The starting design is a nanobody that meets its target, a tetratrico peptide repeat group 5 domain-containing protein from Selenomonadales, along a largely helical surface. All structures and binding effects here are computed, and none is an experimental finding.

Target: MAASPQIINRLACQDKDGIIQYLTAAGQVQDNAAAQNQWFDDMNRVRQTLPMVLNLDELLAICEAVLTAYPKANNALFQRAIILNDKGEYQDALTIINQIYPLMTGGKKPALFLKVQLLKCLGAPVSEINDVLTELEGLG

Starting design: QVQLVESGGGLVQAGGSLRLSCAASGFTLYFNTVYWYRQAPGKEREWVAAINVFYDETEYADSVKGRFTISRDNAKNTVYLQMNSLKPEDTAVYYCYVLRQREYWGQGTQVTVSA

Predicted structure:
């Protein structure tokens, strides 16, 4: 999915405050699956520009603001886990992935891609890692 | 714990092919852009190709378009660079690179293309 014009234009102009304001508000649109998918894609696009426009803590703060308003927002929880992995906070990220995974209706493969790396960083047994890889195969 | 490891380099005759691998640990490549750079002796490092893994978007330097193809295996957390129709001017150390909080570079793998 392409990044929204709001994000493309603000990245080009290096408009940090505009990005934060837009994503914080857009992330709170909880009753619209398409809006949530677009928000998730926009967060991914911005994260891939780090640290050129936003830094990792500023991106995390966007997730935290959304989660303050909507503590069970799966897309914001998933983004928080990705960011926590980037910060080296592997157990906290894994806890989130395990919490949201049974509830997810889409994006299960990417969650397991992340989980494999989290388990490796935490020194998990090879058998546990292989169980996740087997589940990945089962998802097609 | 974050590491990038290239492999697959070697000696090949002009017109030949090689496939390079970049394996990552400590994070998933799925949410990242992976870059391939190369550096020939006495020359500046130059960009070769990139893949935005999440969007499956690829870009290539003009000098390699149509000859090099970048791909991935997300379960193995690995990106590949298939290099076909190799020329002596492709001789270089090839590096994979990811920008996250800071720059992460692999150790490099040597590609040598003989006339």

Numbering is sequential along each chain, not by an antibody scheme. In the binder's CDR1 loop, Phe31 rests against target Phe40, Phe78 and Ile82, while Thr28 and Tyr30 cover target Phe113. In CDR2, Phe54, Tyr55 and Glu57 line the target helix from Asp41 to Arg45. Both loops hydrogen-bond to target Gln48. In CDR3, Arg100 forms a salt bridge with target Asp86. Each round edits the binder's parent sequence, the best design so far.

## Round 1

After Gly26Lys + Tyr30Arg + Asn32Ser, does the binder bind more or less avidly?

Result: Far less avidly, the prediction suggests, and no reliable pose emerges. Tyr30's ring lies on target Pro110 and Phe113, a nonpolar patch that may suit arginine poorly, though any of the edits could be responsible.

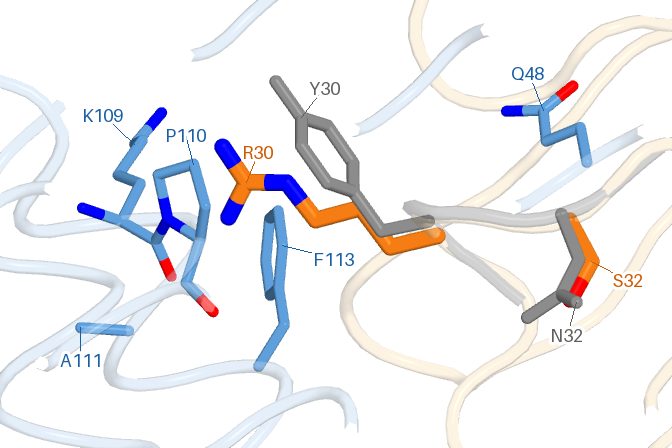
Tyr30Arg and Asn32Ser, overlaid on the parent pose near target Gln48, Pro110 and Phe113, with old side chains gray, new ones orange and target residues blue. Each close-up shows one of several predicted models, with close polar atoms joined by dashes; the text goes by what most predictions agree on, which may be fewer bonds.

## Round 2

What is the binding outcome of Asn32Ser + Glu57Gln + Arg100Val?

Result: A large predicted reduction, with the pose uncertain. Neutral replacements cannot keep the salt bridges from Glu57 to target Arg45 and from Arg100 to target Asp86, and losing both may be costly.

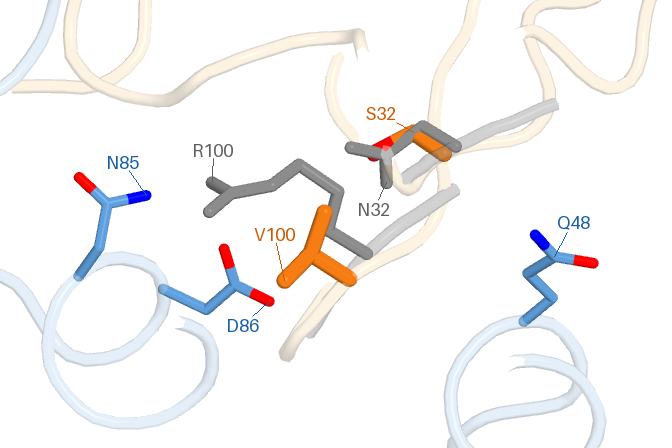
Arg100Val and Asn32Ser near target Gln48, Asn85 and Asp86.

## Round 3

What happens to binding in the Asn32Thr + Arg100Trp variant?

Result: It likely drops sharply, again without a dependable pose. Asn32 only grazes target Gln48, so a bulky, uncharged tryptophan beside target Asp86 is a plausible culprit.

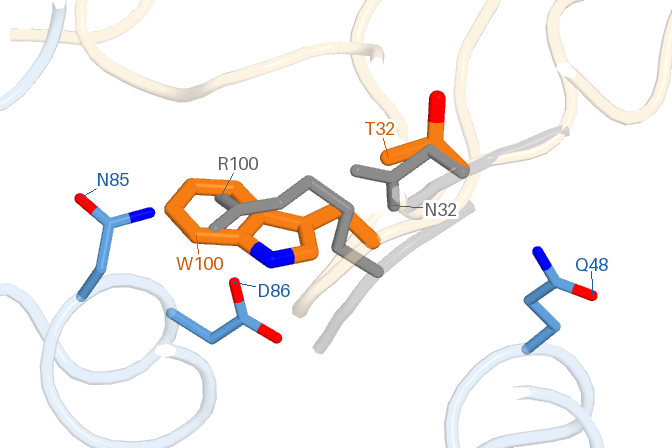
Arg100Trp and Asn32Thr near target Gln48, Asn85 and Asp86.

## Round 4

How does Thr33Ile + Leu99Arg fare against the parent sequence?

Result: It fares far better in the prediction and becomes the parent sequence. Ile33 trades a hydrogen bond to target Gln48 for packing against it. Where Leu99 hardly reaches target Leu50, the longer Arg99 hydrogen-bonds to that residue's backbone and leans on target Pro51. Binder Phe31 also gains target Leu114. Either edit may contribute.

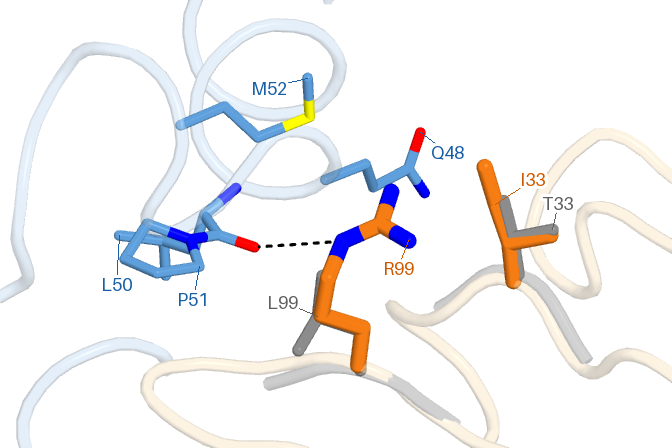
Leu99Arg and Thr33Ile beside target Gln48, Leu50 and Pro51.

## Round 5

Suppose Phe27Tyr + Tyr30Gly is introduced: what happens to binding?

Result: Predicted binding decreases greatly, and the binder cannot be placed with confidence. Phe27 makes little contact, but Gly30 removes the ring covering target Pro110 and Phe113 and may loosen the loop.

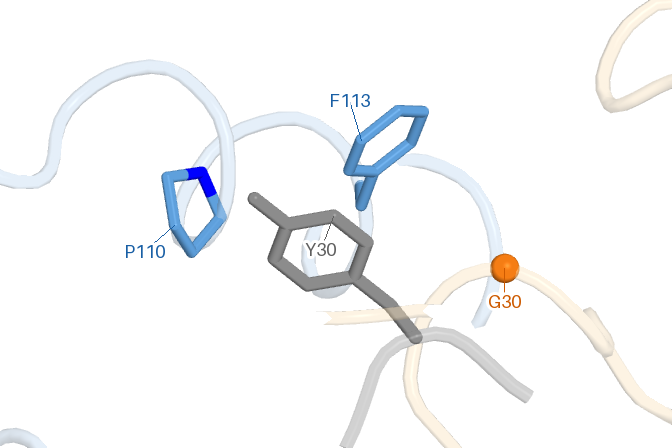
Tyr30Gly beside target Pro110 and Phe113.

## Round 6

After Phe27Leu + Arg100Asn, is binding more or less avid?

Result: More avid, the prediction suggests, and both edits carry forward. The contacts do not explain why: position 27 stays peripheral, and Asn100 gives up the salt bridge to target Asp86. That bridge appears dispensable here.

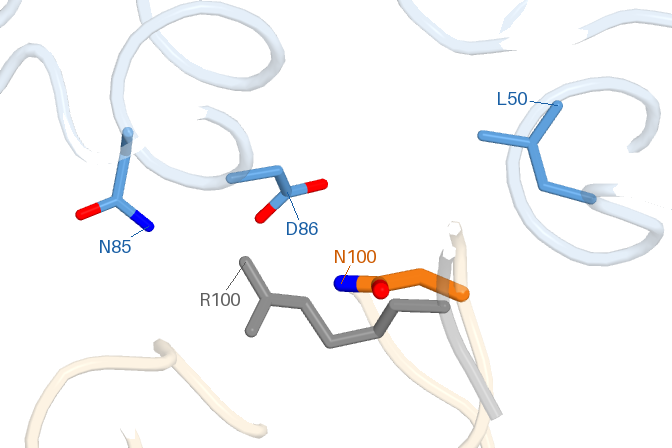
Arg100Asn near target Leu50, Asn85 and Asp86.

## Round 7

What is the binding outcome of Leu27Phe + Asn52Asp + Gln101Arg?

Result: A steep predicted reduction. Phe27 remains marginal, and Asp52 keeps the hydrogen bond to target Gln48. Arg101 loses glutamine's bond to the backbone of target Leu56 and lies against target Lys87, where like charges may repel.

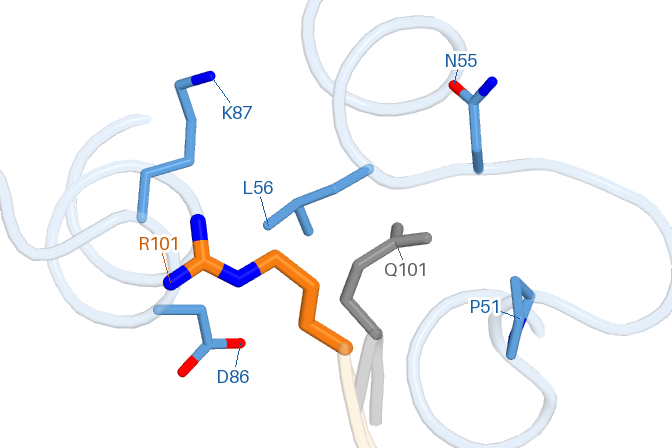
Gln101Arg near target Asn55, Leu56 and Lys87.

## Round 8

What happens to binding in the Thr28Val + Ile33Pro variant?

Result: It likely stays put, and the parent sequence is kept. Val28, shaped like threonine, still meets target Phe113, Leu114 and Gln117, while Pro33 preserves the packing on target Gln48.

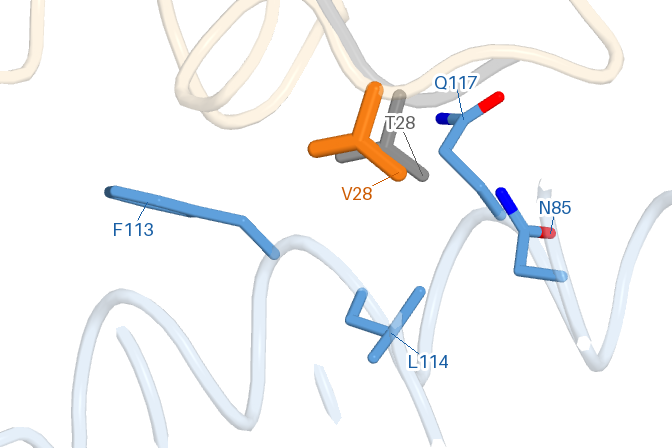
Thr28Val against target Phe113, Leu114 and Gln117.

## Round 9

How does Phe54His + Tyr55Asp compare with the parent sequence?

Result: It is predicted to fare much worse. His54 loses phenylalanine's contact with target Phe40. Asp55 gives up tyrosine's packing along the helix and its hydrogen bonds to target Asp41 and Asn44. Binder Glu57's salt bridge goes too, so CDR2 seems to lose much of its hold.

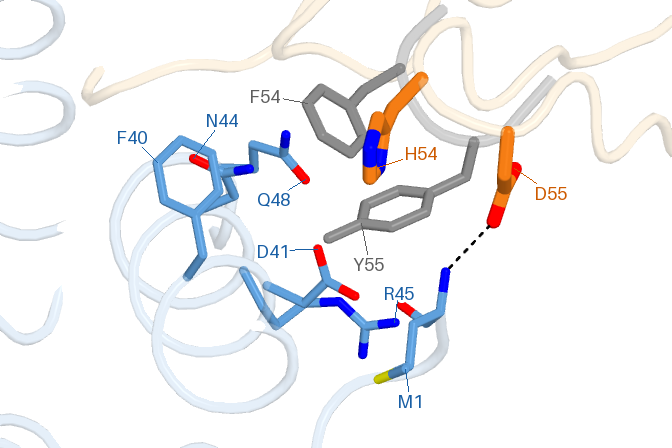
Tyr55Asp and Phe54His near target Phe40, Asp41, Asn44 and Arg45.

## Round 10

If Phe31Gln + Ile33His + Asn100Phe is introduced, what happens to binding?

Result: Predicted binding falls steeply, with no trustworthy pose. Phe31 sits among target Phe78, Ile82, Pro110 and Leu114, a hydrophobic pocket probably ill suited to polar glutamine. The other edits may add to the loss.

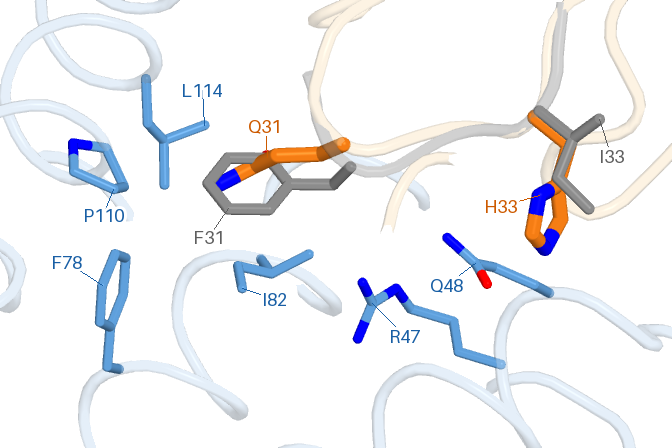
Phe31Gln and Ile33His, overlaid on the parent pose near target Gln48, Phe78, Ile82 and Leu114.

## Round 11

After Asn100Arg + Gln101Arg, does the binder hold more or less avidly?

Result: Much less avidly, by prediction. Arg100 regains the salt bridge to target Asp86 but comes close to target Arg47, while Arg101 again exchanges its bond to target Leu56 for contact with target Lys87. Crowded positive charge may outweigh the bridge.

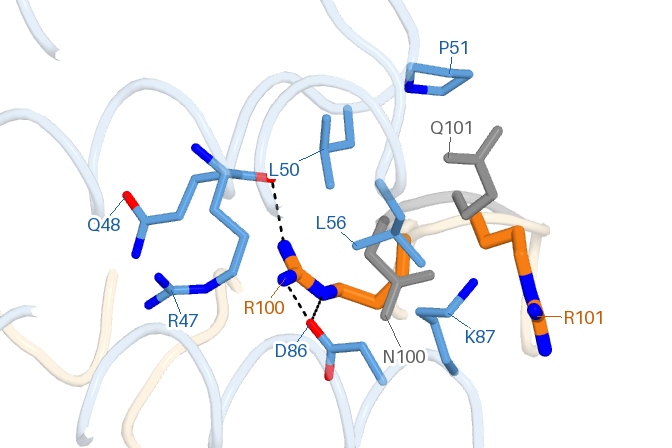
Gln101Arg and Asn100Arg near target Arg47, Leu56, Asp86 and Lys87.

## Round 12

What is the binding outcome of Gly26Gln + Tyr55Ser?

Result: A large computed reduction. Gln26 gains contact with target Cys121, but Ser55 loses tyrosine's contacts with target Asp41, Asn44 and Arg45. A hydroxyl without the ring's reach seems insufficient.

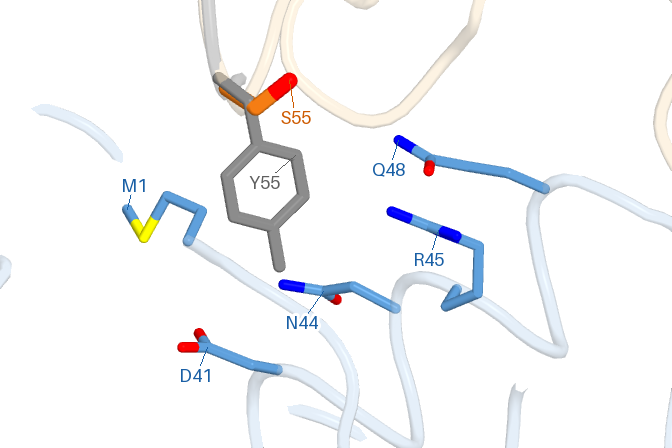
Tyr55Ser near target Asp41, Asn44 and Arg45.

## Round 13

What happens to binding in the Gly26Tyr + Tyr30Thr + Asn32His variant?

Result: It likely goes up, and this becomes the parent sequence. Tyr26 packs against target Tyr90 and Cys121, which glycine only brushes, and its backbone hydrogen-bonds to that tyrosine. His32 adds a hydrogen bond to target Asp86. These gains may offset Thr30's retreat from target Pro110 and Phe113, so a ring at position 30 is not essential in this combination.

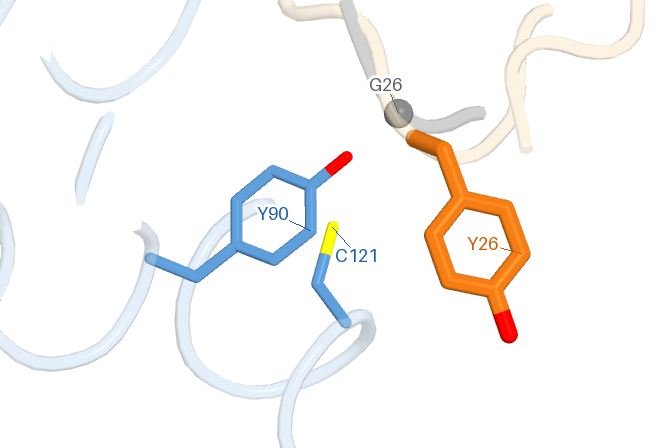
Gly26Tyr against target Tyr90 and Cys121.

## Round 14

How does Phe31Tyr + Tyr55Val fare beside the parent sequence?

Result: It fares far worse in the prediction. Tyr31 keeps the pocket contacts, but short, nonpolar Val55 loses tyrosine's hold on target Asp41, Asn44 and Arg45. Binder Glu57's salt bridge also disappears.

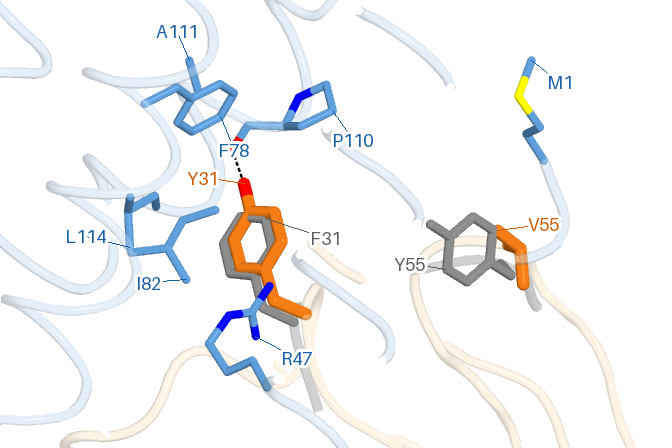
Phe31Tyr and Tyr55Val with target Met1, Phe78, Ile82 and Pro110.

## Round 15

With Phe31Tyr + Gln101Gly introduced, what happens to binding?

Result: Predicted binding decreases. Tyr31 stays in the pocket and adds a hydrogen bond to the backbone of target Pro110, though burying its hydroxyl may carry a cost. Gly101 forfeits glutamine's packing on target Met52, Asn55 and Leu56, along with its backbone-directed hydrogen bond.

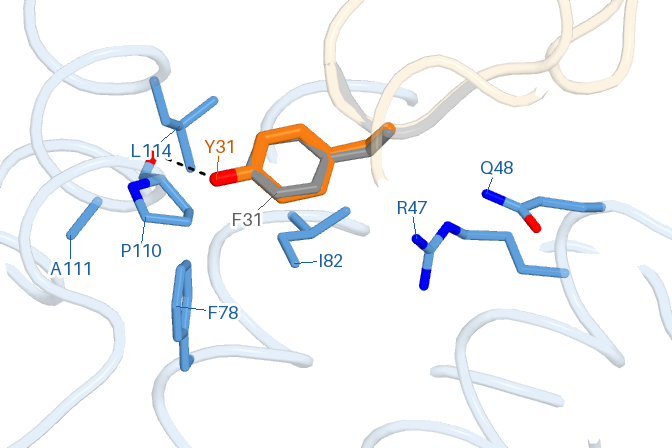
Phe31Tyr among target Phe78, Ile82, Pro110 and Leu114.

## Round 16

After Ile33Leu + Asn52Asp + Phe54Ile, is binding more or less avid?

Result: Less avid, the prediction suggests. Leu33 and Asp52 both keep contact with target Gln48, although binder Phe31's backbone bond to it is lost. Ile54 meets target Asn44 instead of Phe40 and Pro110, perhaps lacking the ring's span.

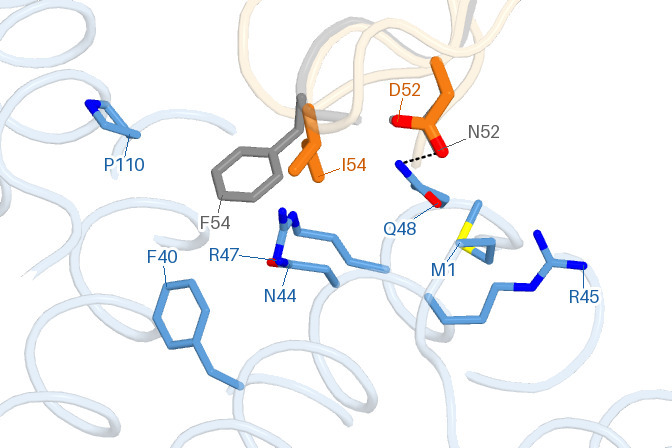
Phe54Ile and Asn52Asp near target Phe40, Asn44, Gln48 and Pro110.

## Round 17

What is the binding outcome of Tyr26Gly + His32Gly + Gln101Arg?

Result: A severe predicted reduction, with no convincing pose. The glycines remove side chains that engage target Tyr90, Cys121 and Asp86, and Arg101 may again sit unfavorably near target Lys87.

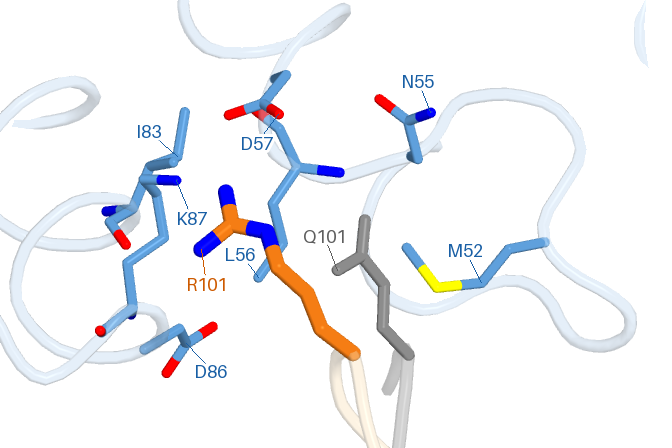
Gln101Arg, overlaid on the parent pose near target Leu56, Asp86 and Lys87.

## What the target favors

The best design comes from round 13 and carries Gly26Tyr + Phe27Leu + Tyr30Thr + Asn32His + Thr33Ile + Leu99Arg + Arg100Asn. It is predicted to bind far better than the start, with a confidently modelled interface.

Final design: QVQLVESGGGLVQAGGSLRLSCAASYLTLTFHIVYWYRQAPGKEREWVAAINVFYDETEYADSVKGRFTISRDNAKNTVYLQMNSLKPEDTAVYYCYVRNQREYWGQGTQVTVSA

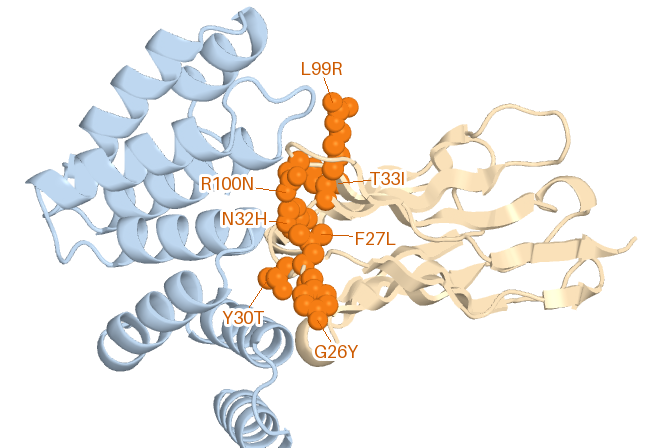
The final complex, with the target pale blue, the binder pale orange and side chains changed from the start as orange spheres.

Because edits come in groups, each position's role is an inference. The predictions favor aromatic binder side chains spread across the site: Phe31 in the pocket of target Phe78, Ile82, Pro110 and Leu114, Phe54 on target Phe40, Tyr55 along target Asp41 to Arg45, and Tyr26 on target Tyr90 and Cys121.

Around these, they favor nonpolar packing at position 33 and Asn52's hydrogen bond, both at target Gln48. Polar partners complete the interface: His32 for target Asp86, Glu57 for target Arg45, long Arg99 reaching target Leu50, and neutral Gln101 for the backbone of target Leu56.

The predictions argue against small residues at binder position 55, polar groups at 31, replacing Phe54, and glycine or arginine at 101. At position 100, they favor modest, neutral asparagine, even at the price of a salt bridge.